Biochemist: Our target is the ribonuclease VapC from Emticicia, and the sequence may cover just one domain of it.

Target: MVLLDTNVIIGYIRKDVSCPPERFISIITVGELKAFSIKSKWGAEKRLRLNKYLQTLQVLDIDEKISDIYAEIDAFSQGLHPEKKLTISSRNMGKNDLWIAATAYFFDIPLQTTDNDFDHLTEFGLKLDKASL

Starting nanobody, numbered sequentially along its chain: DVQLVESGGGLVQPGGSLRLSCAASESVFKGRSMAWYRQGPGEQRELVAVISAYDGTIYADSVKGRFTISRDNAKNMVYLLMSNLRPEDTAVYYCNRVNSGPWGQGTQVTVSS

Co-folded model of the target and the binder:
Amino acid sequence: MVLLDTNVIIGYIRKDVSCPPERFISIITVGELKAFSIKSKWGAEKRLRLNKYLQTLQVLDIDEKISDIYAEIDAFSQGLHPEKKLTISSRNMGKNDLWIAATAYFFDIPLQTTDNDFDHLTEFGLKLDKASL
Amino acid sequence: DVQLVESGGGLVQPGGSLRLSCAASESVFKGRSMAWYRQGPGEQRELVAVISAYDGTIYADSVKGRFTISRDNAKNMVYLLMSNLRPEDTAVYYCNRVNSGPWGQGTQVTVSS
Repeated sequence: MVLLDTNVIIGYIRKDVSCPPERFISIITVGELKAFSIKSKWGAEKRLRLNKYLQTLQVLDIDEKISDIYAEIDAFSQGLHPEKKLTISSRNMGKNDLWIAATAYFFDIPLQTTDNDFDHLTEFGLKLDKASL
Repeated sequence: DVQLVESGGGLVQPGGSLRLSCAASESVFKGRSMAWYRQGPGEQRELVAVISAYDGTIYADSVKGRFTISRDNAKNMVYLLMSNLRPEDTAVYYCNRVNSGPWGQGTQVTVSS
């Protein structure tokens, strides 16, 4: 079971590659993918691929229980958490990335990403999968 | 060492119900997301349902609205209430932490008229 970051899904769509089983995306990532398809002026073929992935991938909603973890991750990332110490430079994460990280942590599943924006969260206990596509 | 024991399987008619149980050791269970998987004859093991340590749930589309996963943290137990069972639900059902092995023996569910 793995939660996929937006850039990983974009990679699958561009390469027209089958997504492995037991892959999940956040509702936040659904919004980001739809916005990206509009802004990039995707043609009918790429829009059909997007729709296929959205129908086959299981979408995870956000809810109130996940917001507690969002708050913990944000405070930790900024070096302001009273009990969990960040040992590297603090950072102000993007709000969408906070929700995606919180969702993966909440379900105790790895986040698959190509970005370094989540790397400090291994100290928080987030599982990362940095494998390429 | 036995750390996971699945039980509650059996033979049931289509439309029937079963409740599966998973007894886990505290070291396996505490603070972890737990899942039910199933494997039909000649098939790969597939995810059925997940319950997080925070009681968040995920269901496979094929069981959504028919199955309910729950947990009892005081007893280190996970349950799967299966309703409106279909012949395609016939499988060995396994409990484990998400993305973990080794597997227990499982419990056989057979849906047949």

What is the site like?

Structural biologist: The target offers Lys65, Ile69, Tyr105, Phe106 and Phe107 on helices, Phe24, Gln58 and Leu60 on strands, and Met1, Pro21, Glu22, Asp108 and Ile109 on loops. All structures and binding outcomes here come from computed models, not measurements.

Biochemist: With the starting nanobody as the baseline, what does lysine in place of Val50, in CDR2, do?

Structural biologist: Predicted affinity is about the same. Valine rests against the target's Met1, whereas lysine hydrogen-bonds to the backbone of Asp108. The pose shifts, and the binder's Arg32 loses its salt bridge to Asp108, so gains and losses may cancel. We keep the baseline.

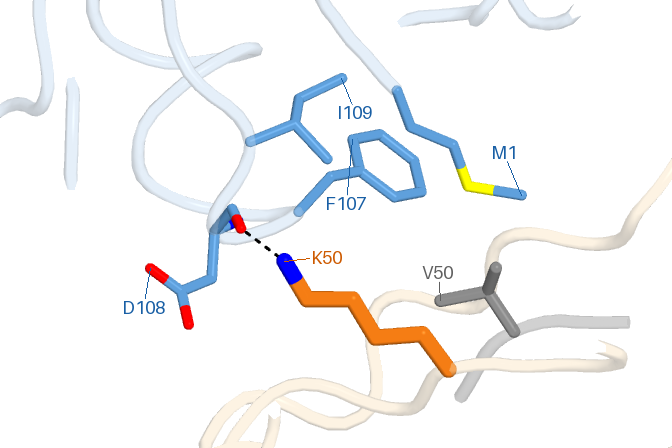
Lysine in place of Val50 near the target's Met1 and Asp108, with the old side chain gray, the new one orange and target residues blue. These views use one predicted model apiece and draw its polar contacts as dashes; the discussion ignores those that don't recur across predictions.

Biochemist: And glutamine in place of Tyr54, also in CDR2?

Structural biologist: The modelled interface deteriorates. Tyrosine lies against the target's Ile69 and Phe106, with a backbone hydrogen bond to Lys65. Glutamine touches Tyr105 and Phe106 but forms no hydrogen bond, which may be too little in exchange.

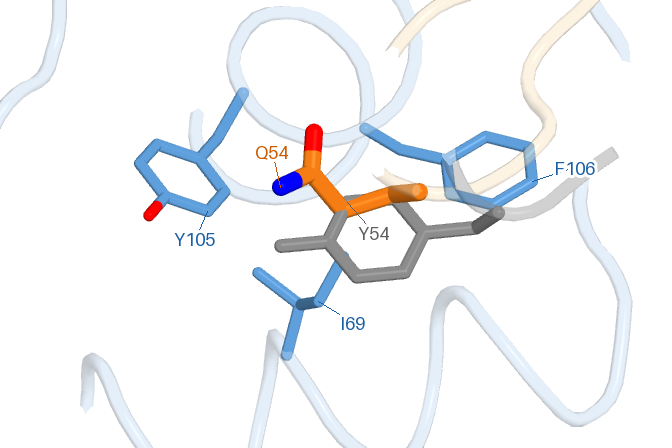
Glutamine in place of Tyr54, with the target's Ile69, Tyr105 and Phe106.

Biochemist: What about arginine in place of Tyr54, together with valine in place of Tyr59 in the same loop?

Structural biologist: This candidate is more likely to bind, by the model, and becomes the baseline. Arg54 lies along the target's Tyr105 and Phe106, hydrogen-bonds to the Tyr105 backbone and forms a salt bridge with Asp108. Val59 loses tyrosine's backbone bond to the target's Gln58. Elsewhere, the binder's Asp55 pairs with Lys65 and its Ser52 bonds to the Phe106 backbone, while Arg32 lets go of Asp108. Arginine's long, charged side chain plausibly suits aromatic rings beside an acid, but neither substitution can be credited alone.

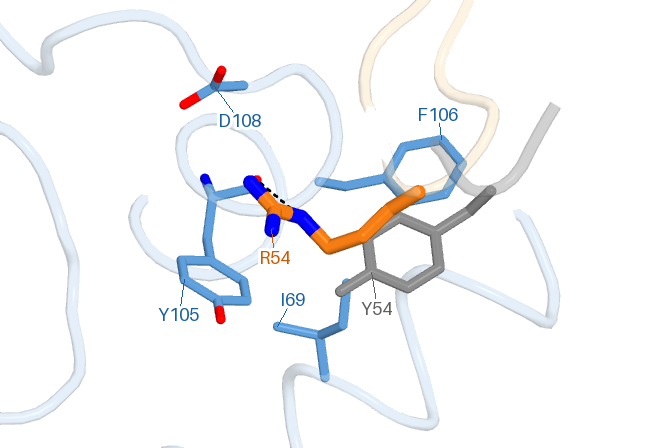
Arginine in place of Tyr54, with the target's Tyr105, Phe106 and Asp108.

Biochemist: How does aspartate in place of Ser52, in CDR2, fare?

Structural biologist: It is predicted to be very harmful, and no reliable pose emerges. Serine sits against the target's Phe107 and bonds to the Phe106 backbone. Aspartate normally cannot donate a hydrogen bond, and its charge may be unwelcome near Asp108.

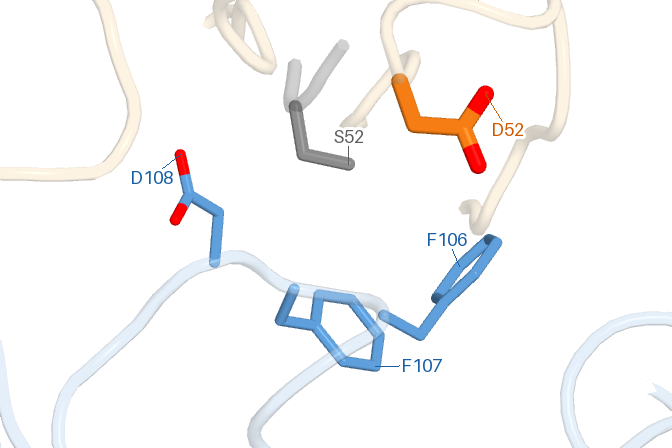
Aspartate in place of Ser52, with the target's Phe106, Phe107 and Asp108.

Biochemist: Suppose we take methionine in place of Ser52 and tyrosine in place of Arg54.

Structural biologist: Predicted affinity is far lower, and the model cannot place the binder with confidence. Methionine lacks serine's hydroxyl, and tyrosine lacks arginine's charge. The starting design docks with Tyr54, so I suspect position 52, though the pair doesn't isolate it.

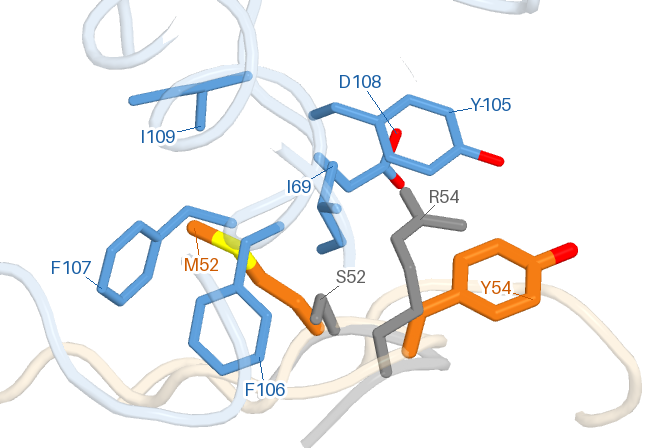
Methionine in place of Ser52 and tyrosine in place of Arg54, overlaid on the earlier pose near the target's Tyr105, Phe106 and Phe107.

Biochemist: What happens with glutamate in place of Arg54 and aspartate in place of Gly56, both in CDR2?

Structural biologist: Together they are predicted to weaken binding sharply, leaving no trustworthy pose. In the baseline, Gly56 only grazes the target's Phe106 and Phe107, while Arg54 pairs with Asp108. Two new acids might repel that aspartate, or position 56 may lack room for a side chain.

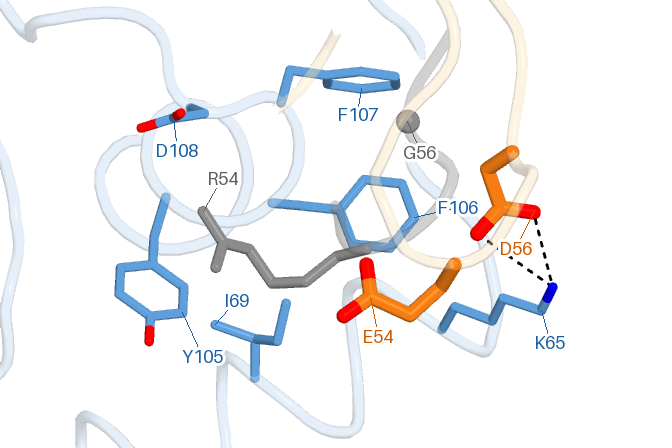
Glutamate in place of Arg54 and aspartate in place of Gly56, with the target's Phe106, Phe107 and Asp108.

Biochemist: And arginine in place of Ser33, in CDR1, with tyrosine in place of Asp55, in CDR2?

Structural biologist: The modelled interface deteriorates badly. Serine hydrogen-bonds to the target's Asp108; arginine bonds to that residue's backbone but comes close to the like-charged Lys127. Tyr55 gives up the salt bridge with Lys65 and merely brushes Phe106. Either change could be responsible.

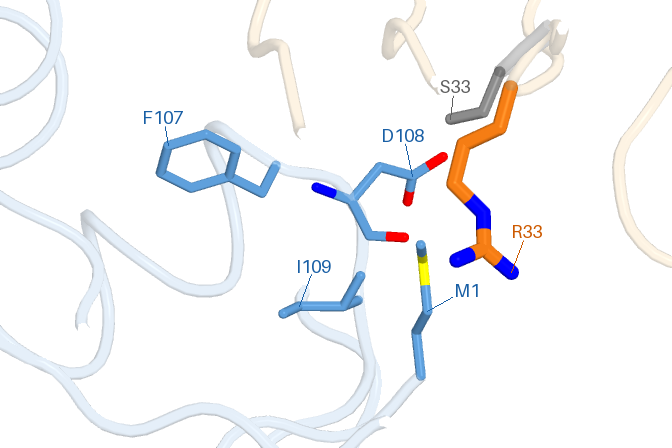
Arginine in place of Ser33, with the target's Phe107, Asp108 and Ile109.

Biochemist: How about valine in place of Ser52, with tyrosine in place of Arg54?

Structural biologist: By the model, this candidate is much less likely to bind, and its pose is uncertain. Valine is small, but it is branched and has no hydroxyl to offer the target's Phe106 backbone. That fits a need for serine, although the loss of Arg54 again clouds the inference.

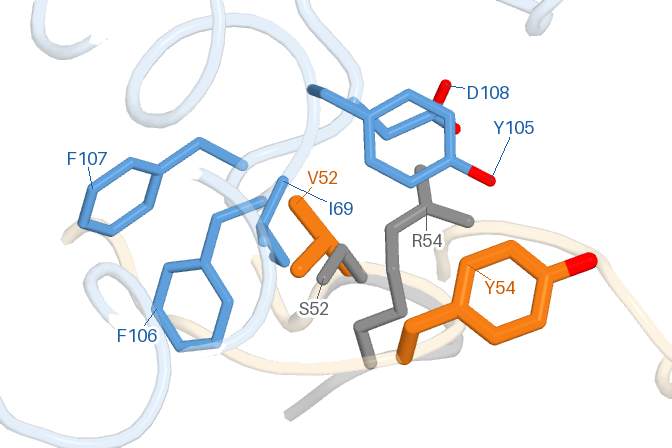
Valine in place of Ser52 and tyrosine in place of Arg54, overlaid on the earlier pose near the target's Tyr105, Phe106 and Phe107.

Biochemist: What does lysine in place of Val50 do on the present baseline?

Structural biologist: Here it is predicted to be helpful, and we carry it forward. Lysine trades contact with the target's Met1 for hydrogen bonds to the backbones of Phe107 and Asp108, whose carbonyls would suit its amino group. Arg54 loses its salt bridge, so that pairing seems dispensable. The same substitution makes little difference in the starting design, perhaps because this baseline already sits in a pose that accommodates it.

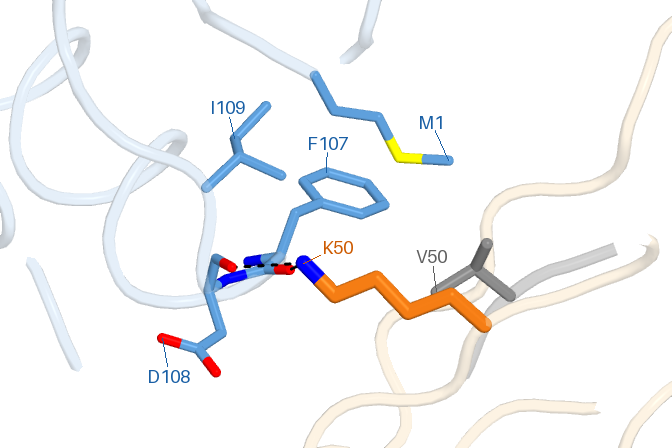
Lysine in place of Val50, with the target's Met1, Phe107 and Asp108.

Biochemist: And arginine in place of Thr57, in CDR2?

Structural biologist: It is predicted to be harmless, with no clear gain, so the baseline stays. Both side chains only skim the target's Phe107, and the added charge finds no partner.

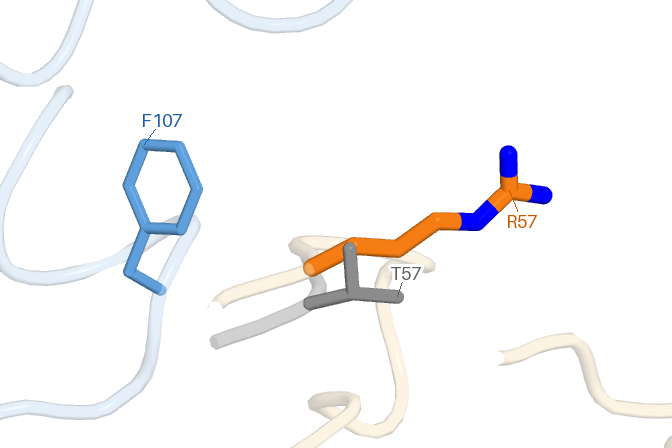
Arginine in place of Thr57, with the target's Phe107.

Biochemist: What comes of tryptophan in place of Arg54?

Structural biologist: Predicted affinity is much lower. Tryptophan still meets the target's Tyr105 and Phe106 and adds Ile69, but the bond to the Tyr105 backbone disappears and the pose moves. Extra hydrophobic bulk apparently cannot replace a flexible side chain that reaches that backbone.

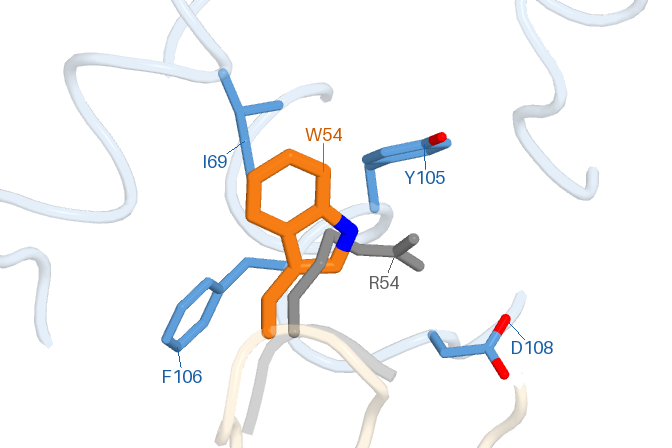
Tryptophan in place of Arg54, with the target's Ile69, Tyr105 and Phe106.

Biochemist: What about leucine in place of Ile58, in CDR2?

Structural biologist: The modelled interface improves, making this the baseline. Isoleucine touches the target's Met1, Phe24 and Phe107; leucine keeps these and adds Leu60 and Ile109. Branching farther from the backbone probably fills this hydrophobic patch better. The binder's Val59 gains a backbone bond to Gln58, and its framework Asp61 bonds to Glu22, though Lys50 loses its bond to Phe107.

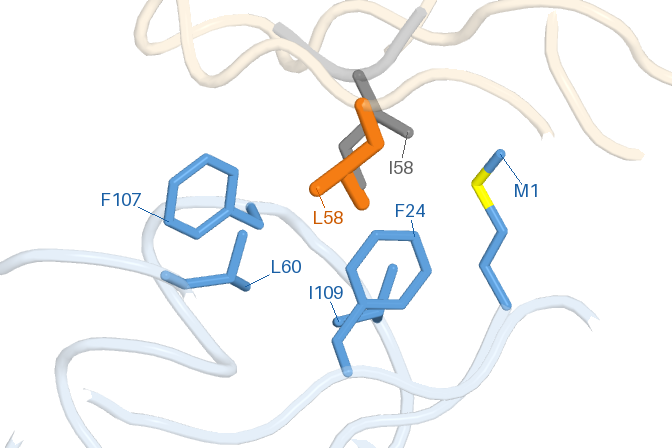
Leucine in place of Ile58, with the target's Met1, Phe24, Leu60, Phe107 and Ile109.

Biochemist: Suppose we now put valine in place of Lys50.

Structural biologist: That is predicted to weaken binding greatly. Valine cannot bond to the target's Asp108 backbone and hardly reaches Met1. As the only substitution, it shows how much this modelled interface depends on the lysine.

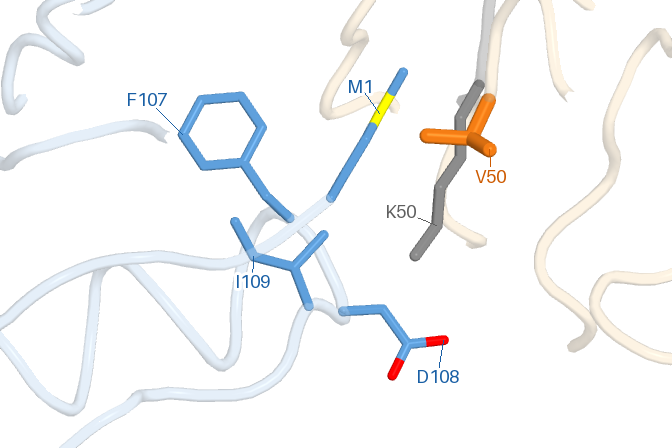
Valine in place of Lys50, with the target's Met1 and Asp108.

Biochemist: And proline in place of Val59?

Structural biologist: Predicted affinity is essentially unchanged, and we keep valine. The backbone bond to the target's Gln58 survives, presumably through the carbonyl, since proline has no amide hydrogen.

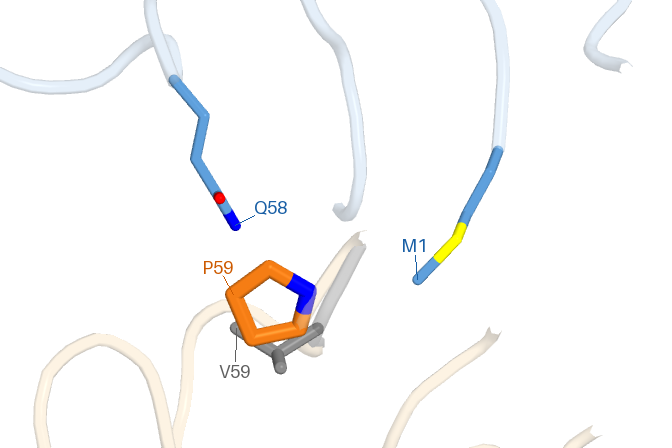
Proline in place of Val59, with the target's Met1 and Gln58.

Biochemist: How does tyrosine in place of Asp55 do by itself?

Structural biologist: The candidate is less likely to bind, by the model. The salt bridge to the target's Lys65 goes, and the ring makes only glancing contact with Lys65 and Phe106. The charge pair appears to be worth more than the bulk.

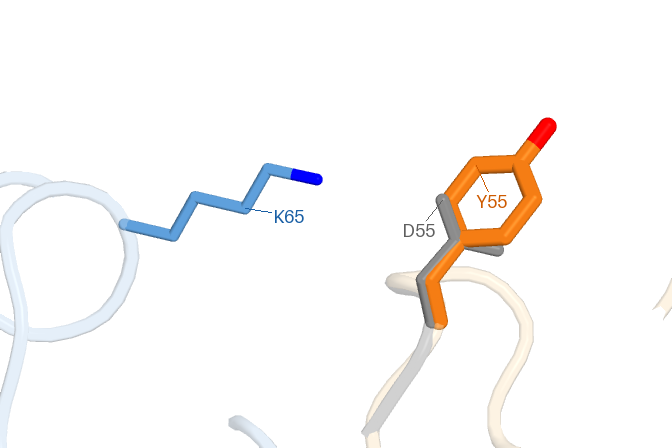
Tyrosine in place of Asp55, with the target's Lys65.

Biochemist: What about aspartate in place of Lys50, with isoleucine in place of Leu58?

Structural biologist: The pair is predicted to be very harmful. Asp50 touches the target's Met1 but loses the bond to the Asp108 backbone, and Ile58 no longer reaches Leu60. The binder's Val59 and Asp61 lose backbone-mediated bonds to Gln58 and Glu22, and Arg54 regaining its salt bridge doesn't compensate. Both substitutions probably contribute.

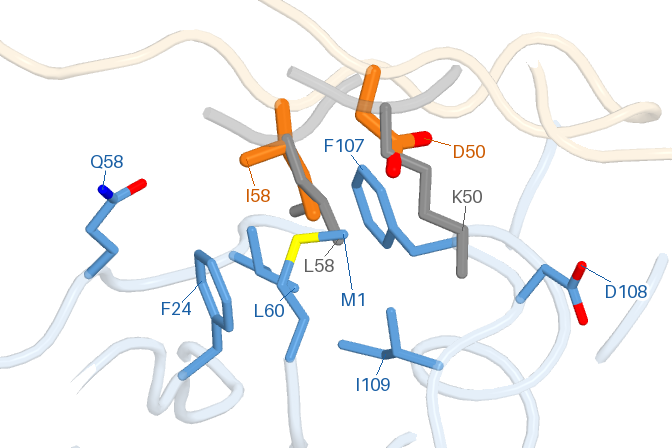
Aspartate in place of Lys50 and isoleucine in place of Leu58, with the target's Met1, Phe24, Leu60 and Asp108.

Biochemist: Which design comes out best overall?

Structural biologist: The one carrying Lys50, Arg54, Leu58 and Val59. Its predicted affinity is far higher than the starting nanobody's, and its interface is modelled with confidence.

Final nanobody: DVQLVESGGGLVQPGGSLRLSCAASESVFKGRSMAWYRQGPGEQRELVAKISARDGTLVADSVKGRFTISRDNAKNMVYLLMSNLRPEDTAVYYCNRVNSGPWGQGTQVTVSS

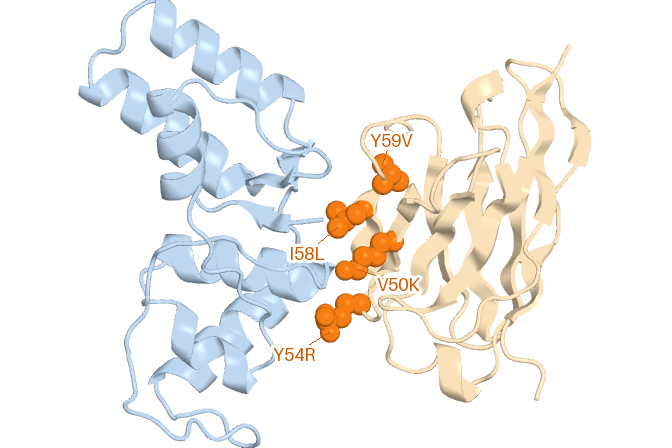
The whole final complex, with the target pale blue, the binder pale orange and side chains that differ from the start as orange spheres.

Biochemist: So what does this target want from a binder?

Structural biologist: The predictions favor a CDR2 that hydrogen-bonds to the target's backbone from Tyr105 to Asp108, using a small hydroxyl at binder position 52, arginine at 54 and, in that setting, lysine at 50. They also favor leucine at 58 for the hydrophobic patch around Phe24, Leu60 and Phe107, and aspartate at 55 opposite Lys65. The binder's Ser33 and Asp61 add bonds to Asp108 and Glu22, while positions 57 and 59 tolerate some change.

They argue against aspartate at 52, glutamine or tryptophan at 54, tyrosine at 55, and a return to valine at 50. Acids at 50, 54 or 56, hydrophobic residues at 52 and arginine at 33 also look risky, though those appear only in paired substitutions.